Substitutions in a minibinder against GrpE

The target was GrpE, a co-chaperone, from an unclassified member of the Acidobacteriota. Its sequence, possibly one domain of the protein, was: MAEKRPAKDRELDPPPSEEATGGLADLLETDEAPPPDPATQRARLAEDRLNEVLEAYRQLKTENETFRDRTSRNVERRFEGRHERLLLKFIDIMDNLDRALEAAQVNFASPPLVEGLILVRTQLLQTLKEEGLERIPVLGLPFDPHVSEAVAIEPVTESEHHNVVVKELQRGWRLKDRIARPSRVVLGEYRDGAVAGEGRSGPGIAAEAPSRPAAEGEPSLEDIIARTEAEDAATTPPSSAESLLDGLLDDEEK

The starting binder, a helical design of 63 residues, was: MSEFFKEYLKEFKKQGFEYPDLIEEIFEDIDESGKSEKDKKRAGKFLFKMAKKDPKEFFKLLQ

Modelled complex:
């Protein structure tokens, strides 16, 4: 017999489990219930080793996936940080451009030059917007401490401007969904005329609180504003902020 | 852009303001801000009043 290896594992051969030569039949039963014969033992050891290798493989695979995820996140974070720093430098450039624009208008009064600079500024702003950087609109809106810092307060003559941003000293910027730089703003505080500071809100329409610019030509803006304020105060109908706006504009357009 | 901002912009042009593109830019920013419509109208009204009261300061705000 070529595979005669009766040896230790032979009795576990495919030959029928009832090699009923007395003890052999018992051995086969022992093989199934009691301690196994050598071949069965080697099969168990092989399965145990296979399971050990599979567990080690799974653990290594998990560790590798964790390492890849961490590494990928670190690379993204570095890139985003560099991109943000570059955009912040352009915000400073934008601020300086705005300052130069103001100086040009004050010193030169050259409409074509000012118009050209405004065009360049608008193009820069659009480029920054495409990168996800946007100005934070605050002028004329209620103060929002999440996006701006109030650094000063000015008296206002109209109660609707109380706690509203009346000046923006430094422009704020948002990058995508987070604040890149908060605005620095001046708030309005409604005060009684010259007696401002009367504790809480003493009303006192200080008709002359601000230095009065030479309000210009008379015609229409004054009428529009006065009418809008009267309608806001007297309002009737629901809710249409747009109807108040529409009414204002209709009055101006003859 | 909201209709009331378009009408405000039309009125700014009628007033003779020289740089309507700057005003339009500000109105677009406000319109996209996610603020309530009442807040947007309040801001537009404030900007109108400021332009009447101090045109030079208003030009600074457009920048």
């Amino acid at each position: 017999m070529a595979e005669k290896r009766p040896a230790k594992d032979r009795e576990l051969d495919p030959p029928p489990s009832e090699e009923a030569t007395g003890g052999l039949a018992d051995l086969l039963e022992t093989d199934e219930a009691p301690p196994p014969d050598p071949a069965t033992q080697r099969a168990r050891l092989a399965e145990d080793r296979l399971n050990e290798v599979l567990e080690a493989y799974r653990q290594l695979k998990t560790e590798n996936e964790t390492f890849r995820d961490r590494t990928s996140r670190n690379v993204e974070r570095r890139f985003e940080g560099r991109h943000e720093r570059l955009l912040l430098k352009f915000i400073d450039i934008m601020d300086n451009l705005d300052r130069a624009l103001e100086a040009a208008q004050v010193n030169f009064a050259s409409p074509p030059l000012v118009e050209g600079l405004i065009l360049v500024r608008t193009q820069l702003l659009q480029t920054l917007k495409e990168e996800g950087l946007e100005r934070i609109p605050v002028l004329g809106l209620p103060f929002d401490p999440h996006v701006s810092e109030a650094v000063a307060i000015e008296p206002v003559t109209e109660s609707e401007h109380h706690n509203v941003v009346v000046k923006e000293l430094q422009r704020g910027w948002r990058l995508k969904d987070r604040i890149a730089r908060p605005s620095r703003v001046v708030l309005g505080e409604y005060r009684d005329g010259a007696v401002a500071g009367e504790g809480r809100s003493g009303p006192g329409i200080a008709a002359e609180a601000p230095s009065r610019p030479a309000a210009e030509g008379e015609p229409s803006l004054e009428d529009i504003i006065a009418r809008t304020e009267a309608e806001d105060a007297a309002t009737t109908p629901p809710s249409s902020a747009e109807s108040l706006l529409d009414g204002l504009l209709d009055d101006e357009e003859k | 852009m909201s209709e009331f901002f378009k009408e405000y912009l039309k009125e700014f042009k009628k007033q003779g303001f020289e740089y309507p593109d700057l005003i339009e830019e500000i109105f677009e920013d406000i319109d996209e801000s996610g603020k309530s419509e009442k807040d947007k109208k309040r801001a537009g009204k404030f900007l109108f009043k400021m332009a009447k009261k101090d045109p030079k300061e208003f030009f600074k705000l457009l920048q």

The site on the target had two parts. A helical face mixed nonpolar residues (L101, V114, I118) with charged ones (D98, E102, R121, K129). A region of strands and loops held R135, the largely nonpolar stretch from P137 to P142, and polar residues such as E160, K167, E168 and R171. The starting binder had no reliable placement on the target.

All structures and binding effects here were model predictions, and experiments might show otherwise. Each candidate was made from, and compared with, the best design so far, called the template.

1. In helix 3 of the binder, F46Q was predicted to weaken binding to the target. An aromatic ring gave way to a polar amide, but neither version could be placed with confidence, so no particular contact explained the loss.

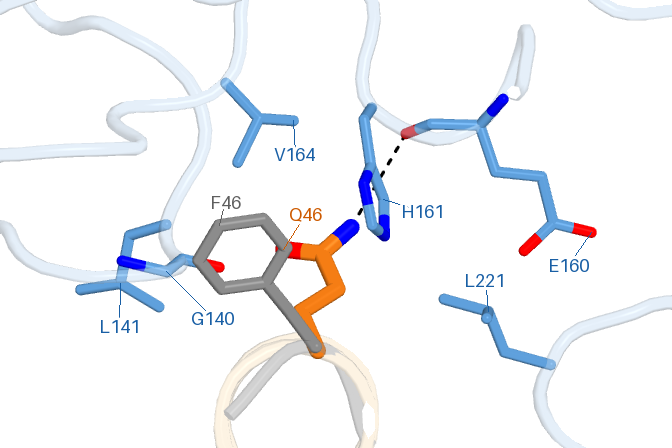
F46Q near target G140, L141, H161 and V164, with the old binder laid onto the new pose, the old side chain gray, the new one orange and target residues blue. Throughout, dashed lines are the polar contacts of just the one model drawn; the description keeps to bonds found in a majority of the models.

2. With R42K, the binder was expected to grip the target about the same. This helix 3 substitution kept the positive charge. The arginine had no dependable placement and the lysine only grazed target G140, so the template stayed as it was.

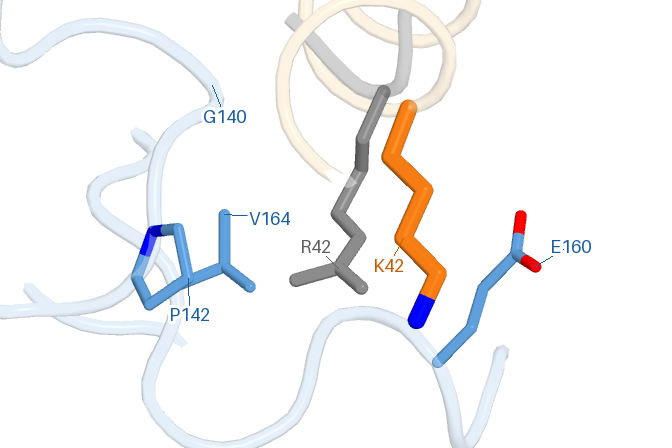
R42K beside target G140, P142, E160 and V164.

3. The E11Q mutant looked like a wash in the predictions. Removing a negative charge from binder helix 1 left the docking as uncertain as before.

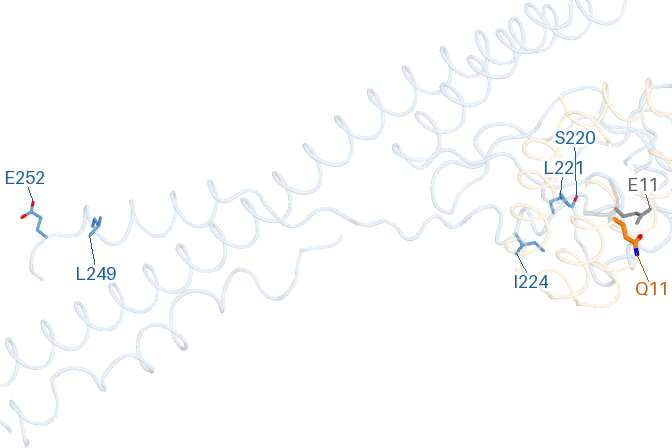
E11Q with target S220, L221, I224, L249 and E252.

4. In binder helix 4, F59E was computed to weaken binding. Trading a phenyl ring for a carboxylate may have removed useful nonpolar surface, although neither design had a trustworthy pose to support that inference.

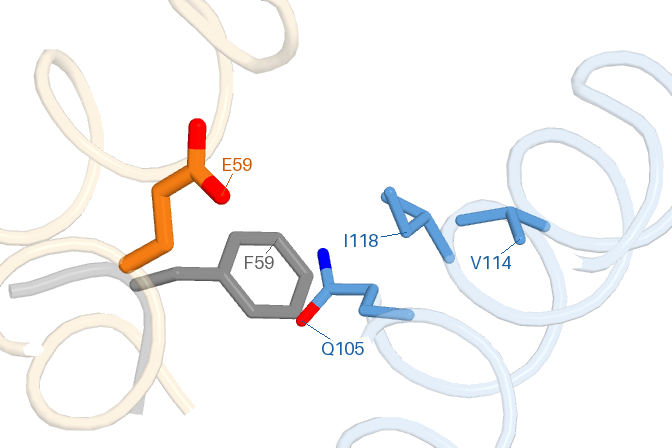
F59E near target Q105, V114 and I118.

5. With A43G, the modelled grip on the target was worse. Glycine lacks alanine's methyl group and tends to loosen helices, which could have harmed binder helix 3. The placement was unresolved before and after, so contacts offered no explanation.

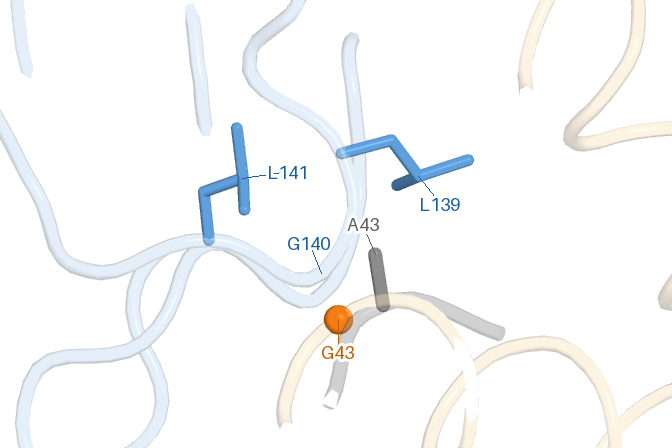
A43G alongside target L139, G140 and L141.

6. Honestly, the Q15E mutant looked no different in predicted binding. The glutamine in binder helix 1 could not be located reliably against the target, and the glutamate found no lasting partner there. The starting design remained the template.

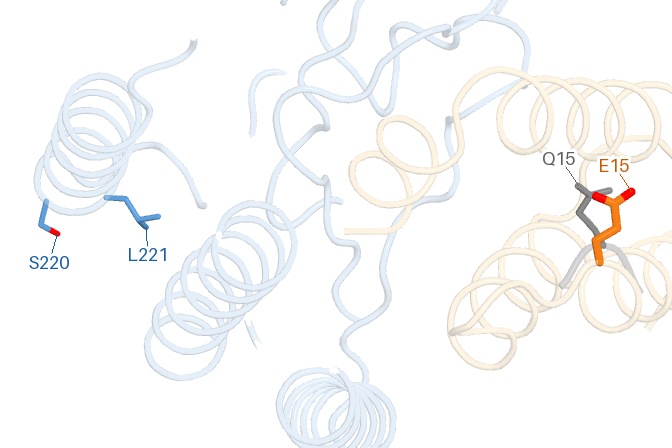
Q15E with target S220 and L221.

7. Also in binder helix 1, K10E was predicted to leave binding as it was. The charge was reversed, but neither design settled into a convincing pose.

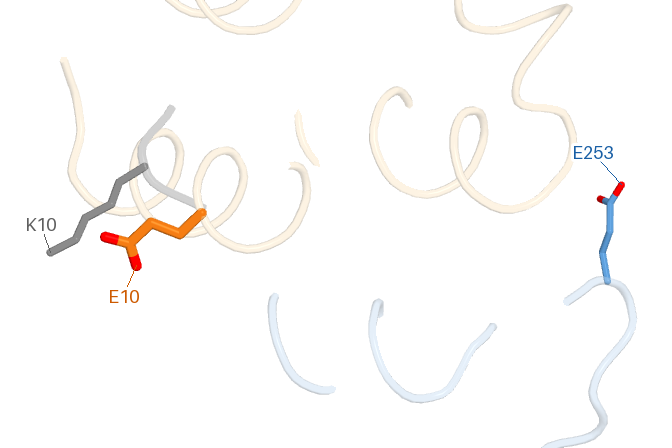
K10E with target E253.

8. With I26Y, the binder was predicted to grip the target far better. Whereas the isoleucine design had no clear placement, the tyrosine in binder helix 2 lay against target P137 and hydrogen-bonded to the backbone of target V138 and L139. Tyrosine plausibly suited this loop because its ring can cover a proline while its hydroxyl reaches exposed main-chain groups. This candidate became the template.

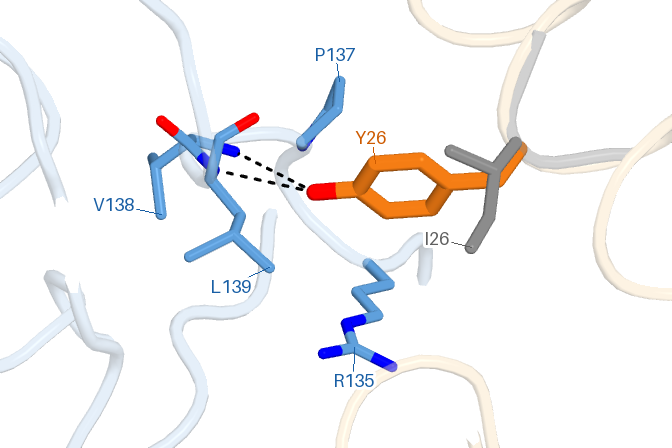
I26Y near target R135, P137, V138 and L139, with the old binder laid onto the new pose.

9. The E25H mutant looked like a draw in computed binding and was not kept. In binder helix 2, E25 had formed a salt bridge with target K129, which the histidine merely brushed. The pose shifted and binder K60 came to rest against target E102, perhaps offsetting the lost charge pair.

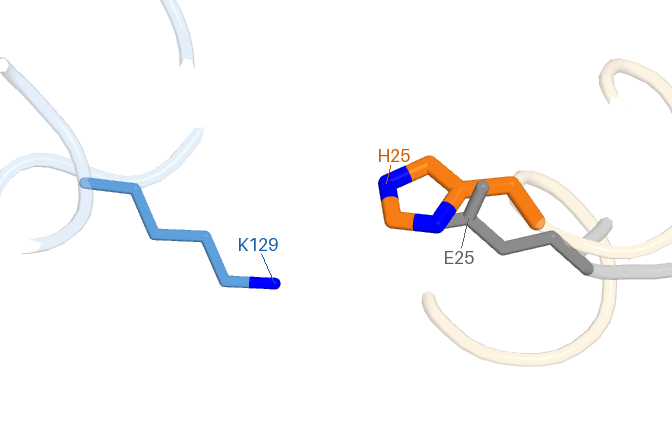
E25H beside target K129.

10. In binder helix 4, L62F was predicted to weaken binding. The leucine had skimmed target R135, and the bulkier phenylalanine made only glancing contact with target R121 and R171. The binder moved, and its E25 lost the salt bridge to target K129, a cost the ring apparently did not repay. L62 was retained.

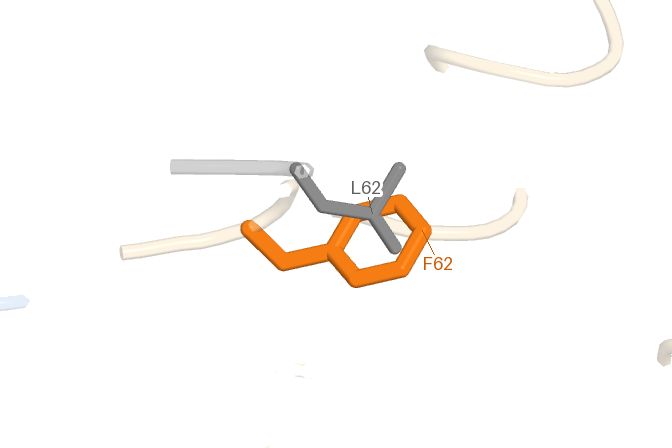
L62F, with the old binder laid onto the new pose and no target residue close enough to draw.

11. With L61Q, the computed grip on the target was far better. In binder helix 4, the leucine had leaned on target L139 while its backbone hydrogen-bonded to target R135. In a shifted pose, the glutamine kept those contacts, added a bond from its backbone to target R171, and lay against target K167 and E168. Its side chain also hydrogen-bonded to the E168 backbone, which leucine's cannot do, so an amide probably matched this polar strand better. The template now carried I26Y+L61Q.

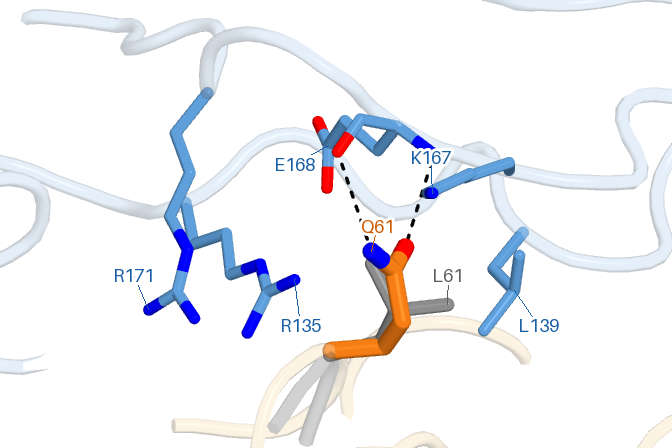
L61Q among target R135, L139, K167, E168 and R171.

12. The E57M mutant looked like a wash for predicted affinity and was set aside. The glutamate in binder helix 4 had scarcely reached target K167, and the methionine held no consistent contact, suggesting that little was at stake there.

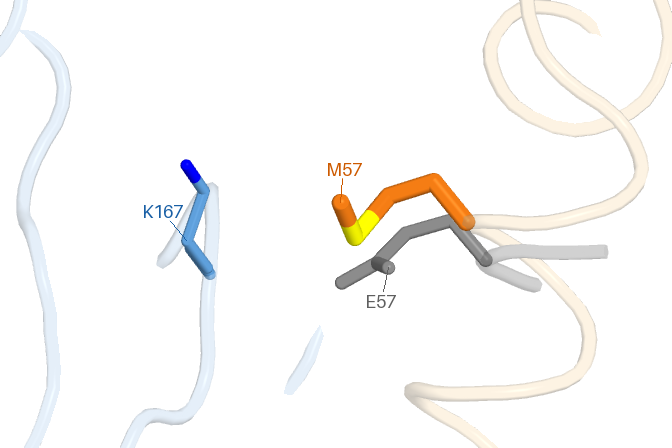
E57M near target K167.

13. At the binder's C-terminus, Q63L was predicted to strengthen binding. The glutamine had used its backbone to hydrogen-bond to target R121 and R171. The leucine nestled against target D98, L101, E102 and R121, while its backbone bonded to target R135 and R171. As the pose shifted, binder Y19 met target V114 and E115, and binder L22 met target I118. The binder gave up salt bridges from E25 to target K129 and from K35 to target D144, along with the contact of I30 with target P137. New packing along the helical face seemed to outweigh those losses, and the template became I26Y+L61Q+Q63L.

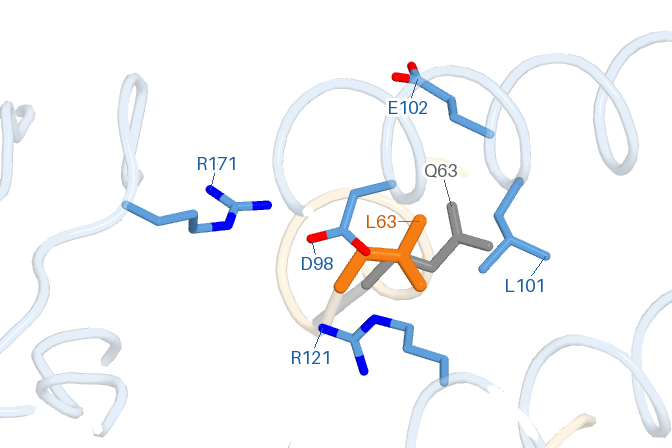
Q63L among target D98, L101, E102, R121 and R171, with the old binder laid onto the new pose.

14. With D29L, the binder was expected to hold the target about as well as before. The aspartate in binder helix 2 had rested on target P137, and the leucine reached target R135 as well. The extra contact brought no evident benefit, so D29 stayed.

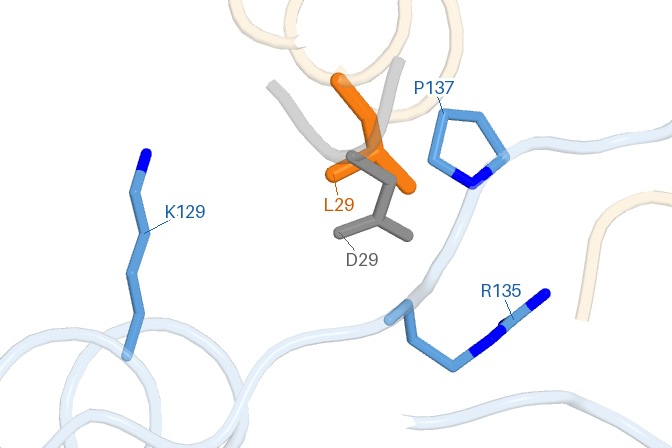
D29L near target K129, R135 and P137.

15. Honestly, the R42L mutant looked like an even trade in the predictions. The arginine in binder helix 3 had lain against target E160 and H161 and hydrogen-bonded to the E160 backbone. The leucine lost that bond and contacted target P142 and E160, while binder D29 gained a salt bridge to target K129. These changes may have cancelled out, and the substitution was not carried forward.

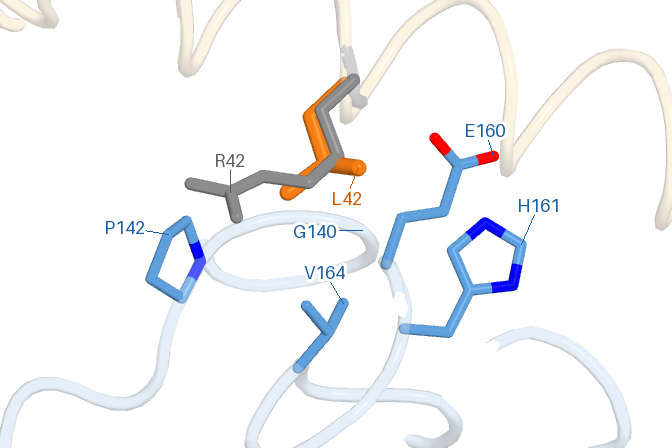
R42L near target P142, E160 and H161, with the old binder laid onto the new pose.

16. In binder helix 4, E57Q was computed to leave binding essentially unchanged. Glutamate and glutamine both only grazed target K167. As with methionine, the position appeared to contribute little, and the template stood.

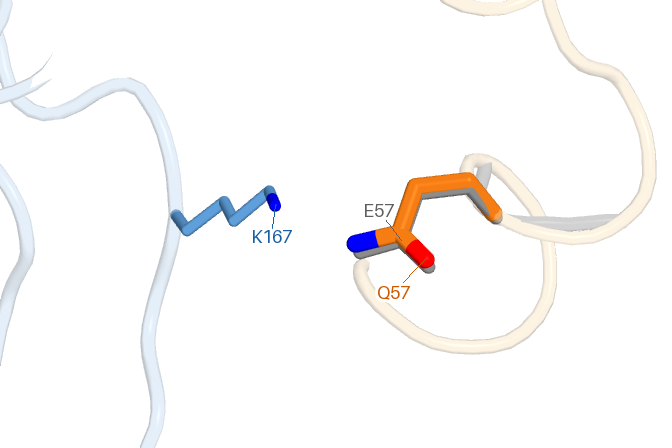
E57Q beside target K167, with the old binder laid onto the new pose.

The best design overall was I26Y+L61Q+Q63L, which had a confidently modelled interface and was predicted to bind far better than the start. Its sequence was: MSEFFKEYLKEFKKQGFEYPDLIEEYFEDIDESGKSEKDKKRAGKFLFKMAKKDPKEFFKQLL

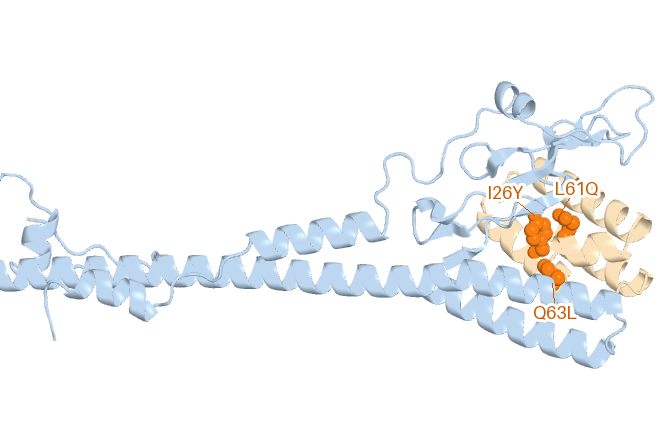
The whole final complex, with the target pale blue, the binder pale orange and the side chains that differ from the start as orange spheres.

Taken together, the predictions favored a binder that spanned both parts of the site. They preferred tyrosine at binder position 26, offering a ring and a hydroxyl to the target's P137 to L139 loop. At position 61 they preferred an amide able to bond to the backbone of target E168, and at position 63 a nonpolar side chain against target L101 and its neighbors.

In the final model, binder A43 and F46 also covered the target loop around G140, and binder F59 joined Y19 against target Q105, V114 and I118. That packing might explain why A43G, F46Q and F59E fared worse, although they were tried before any pose was clear. Salt bridges linked binder E25, E32, K49 and K60 to target R121, K129, E158 and E102, respectively.

The predictions therefore favored keeping alanine at binder position 43 and aromatic rings at 46 and 59, and avoiding phenylalanine at 62. They gave no reason to prefer the substitutions tried in binder helix 1 or at positions 25, 29, 42 and 57.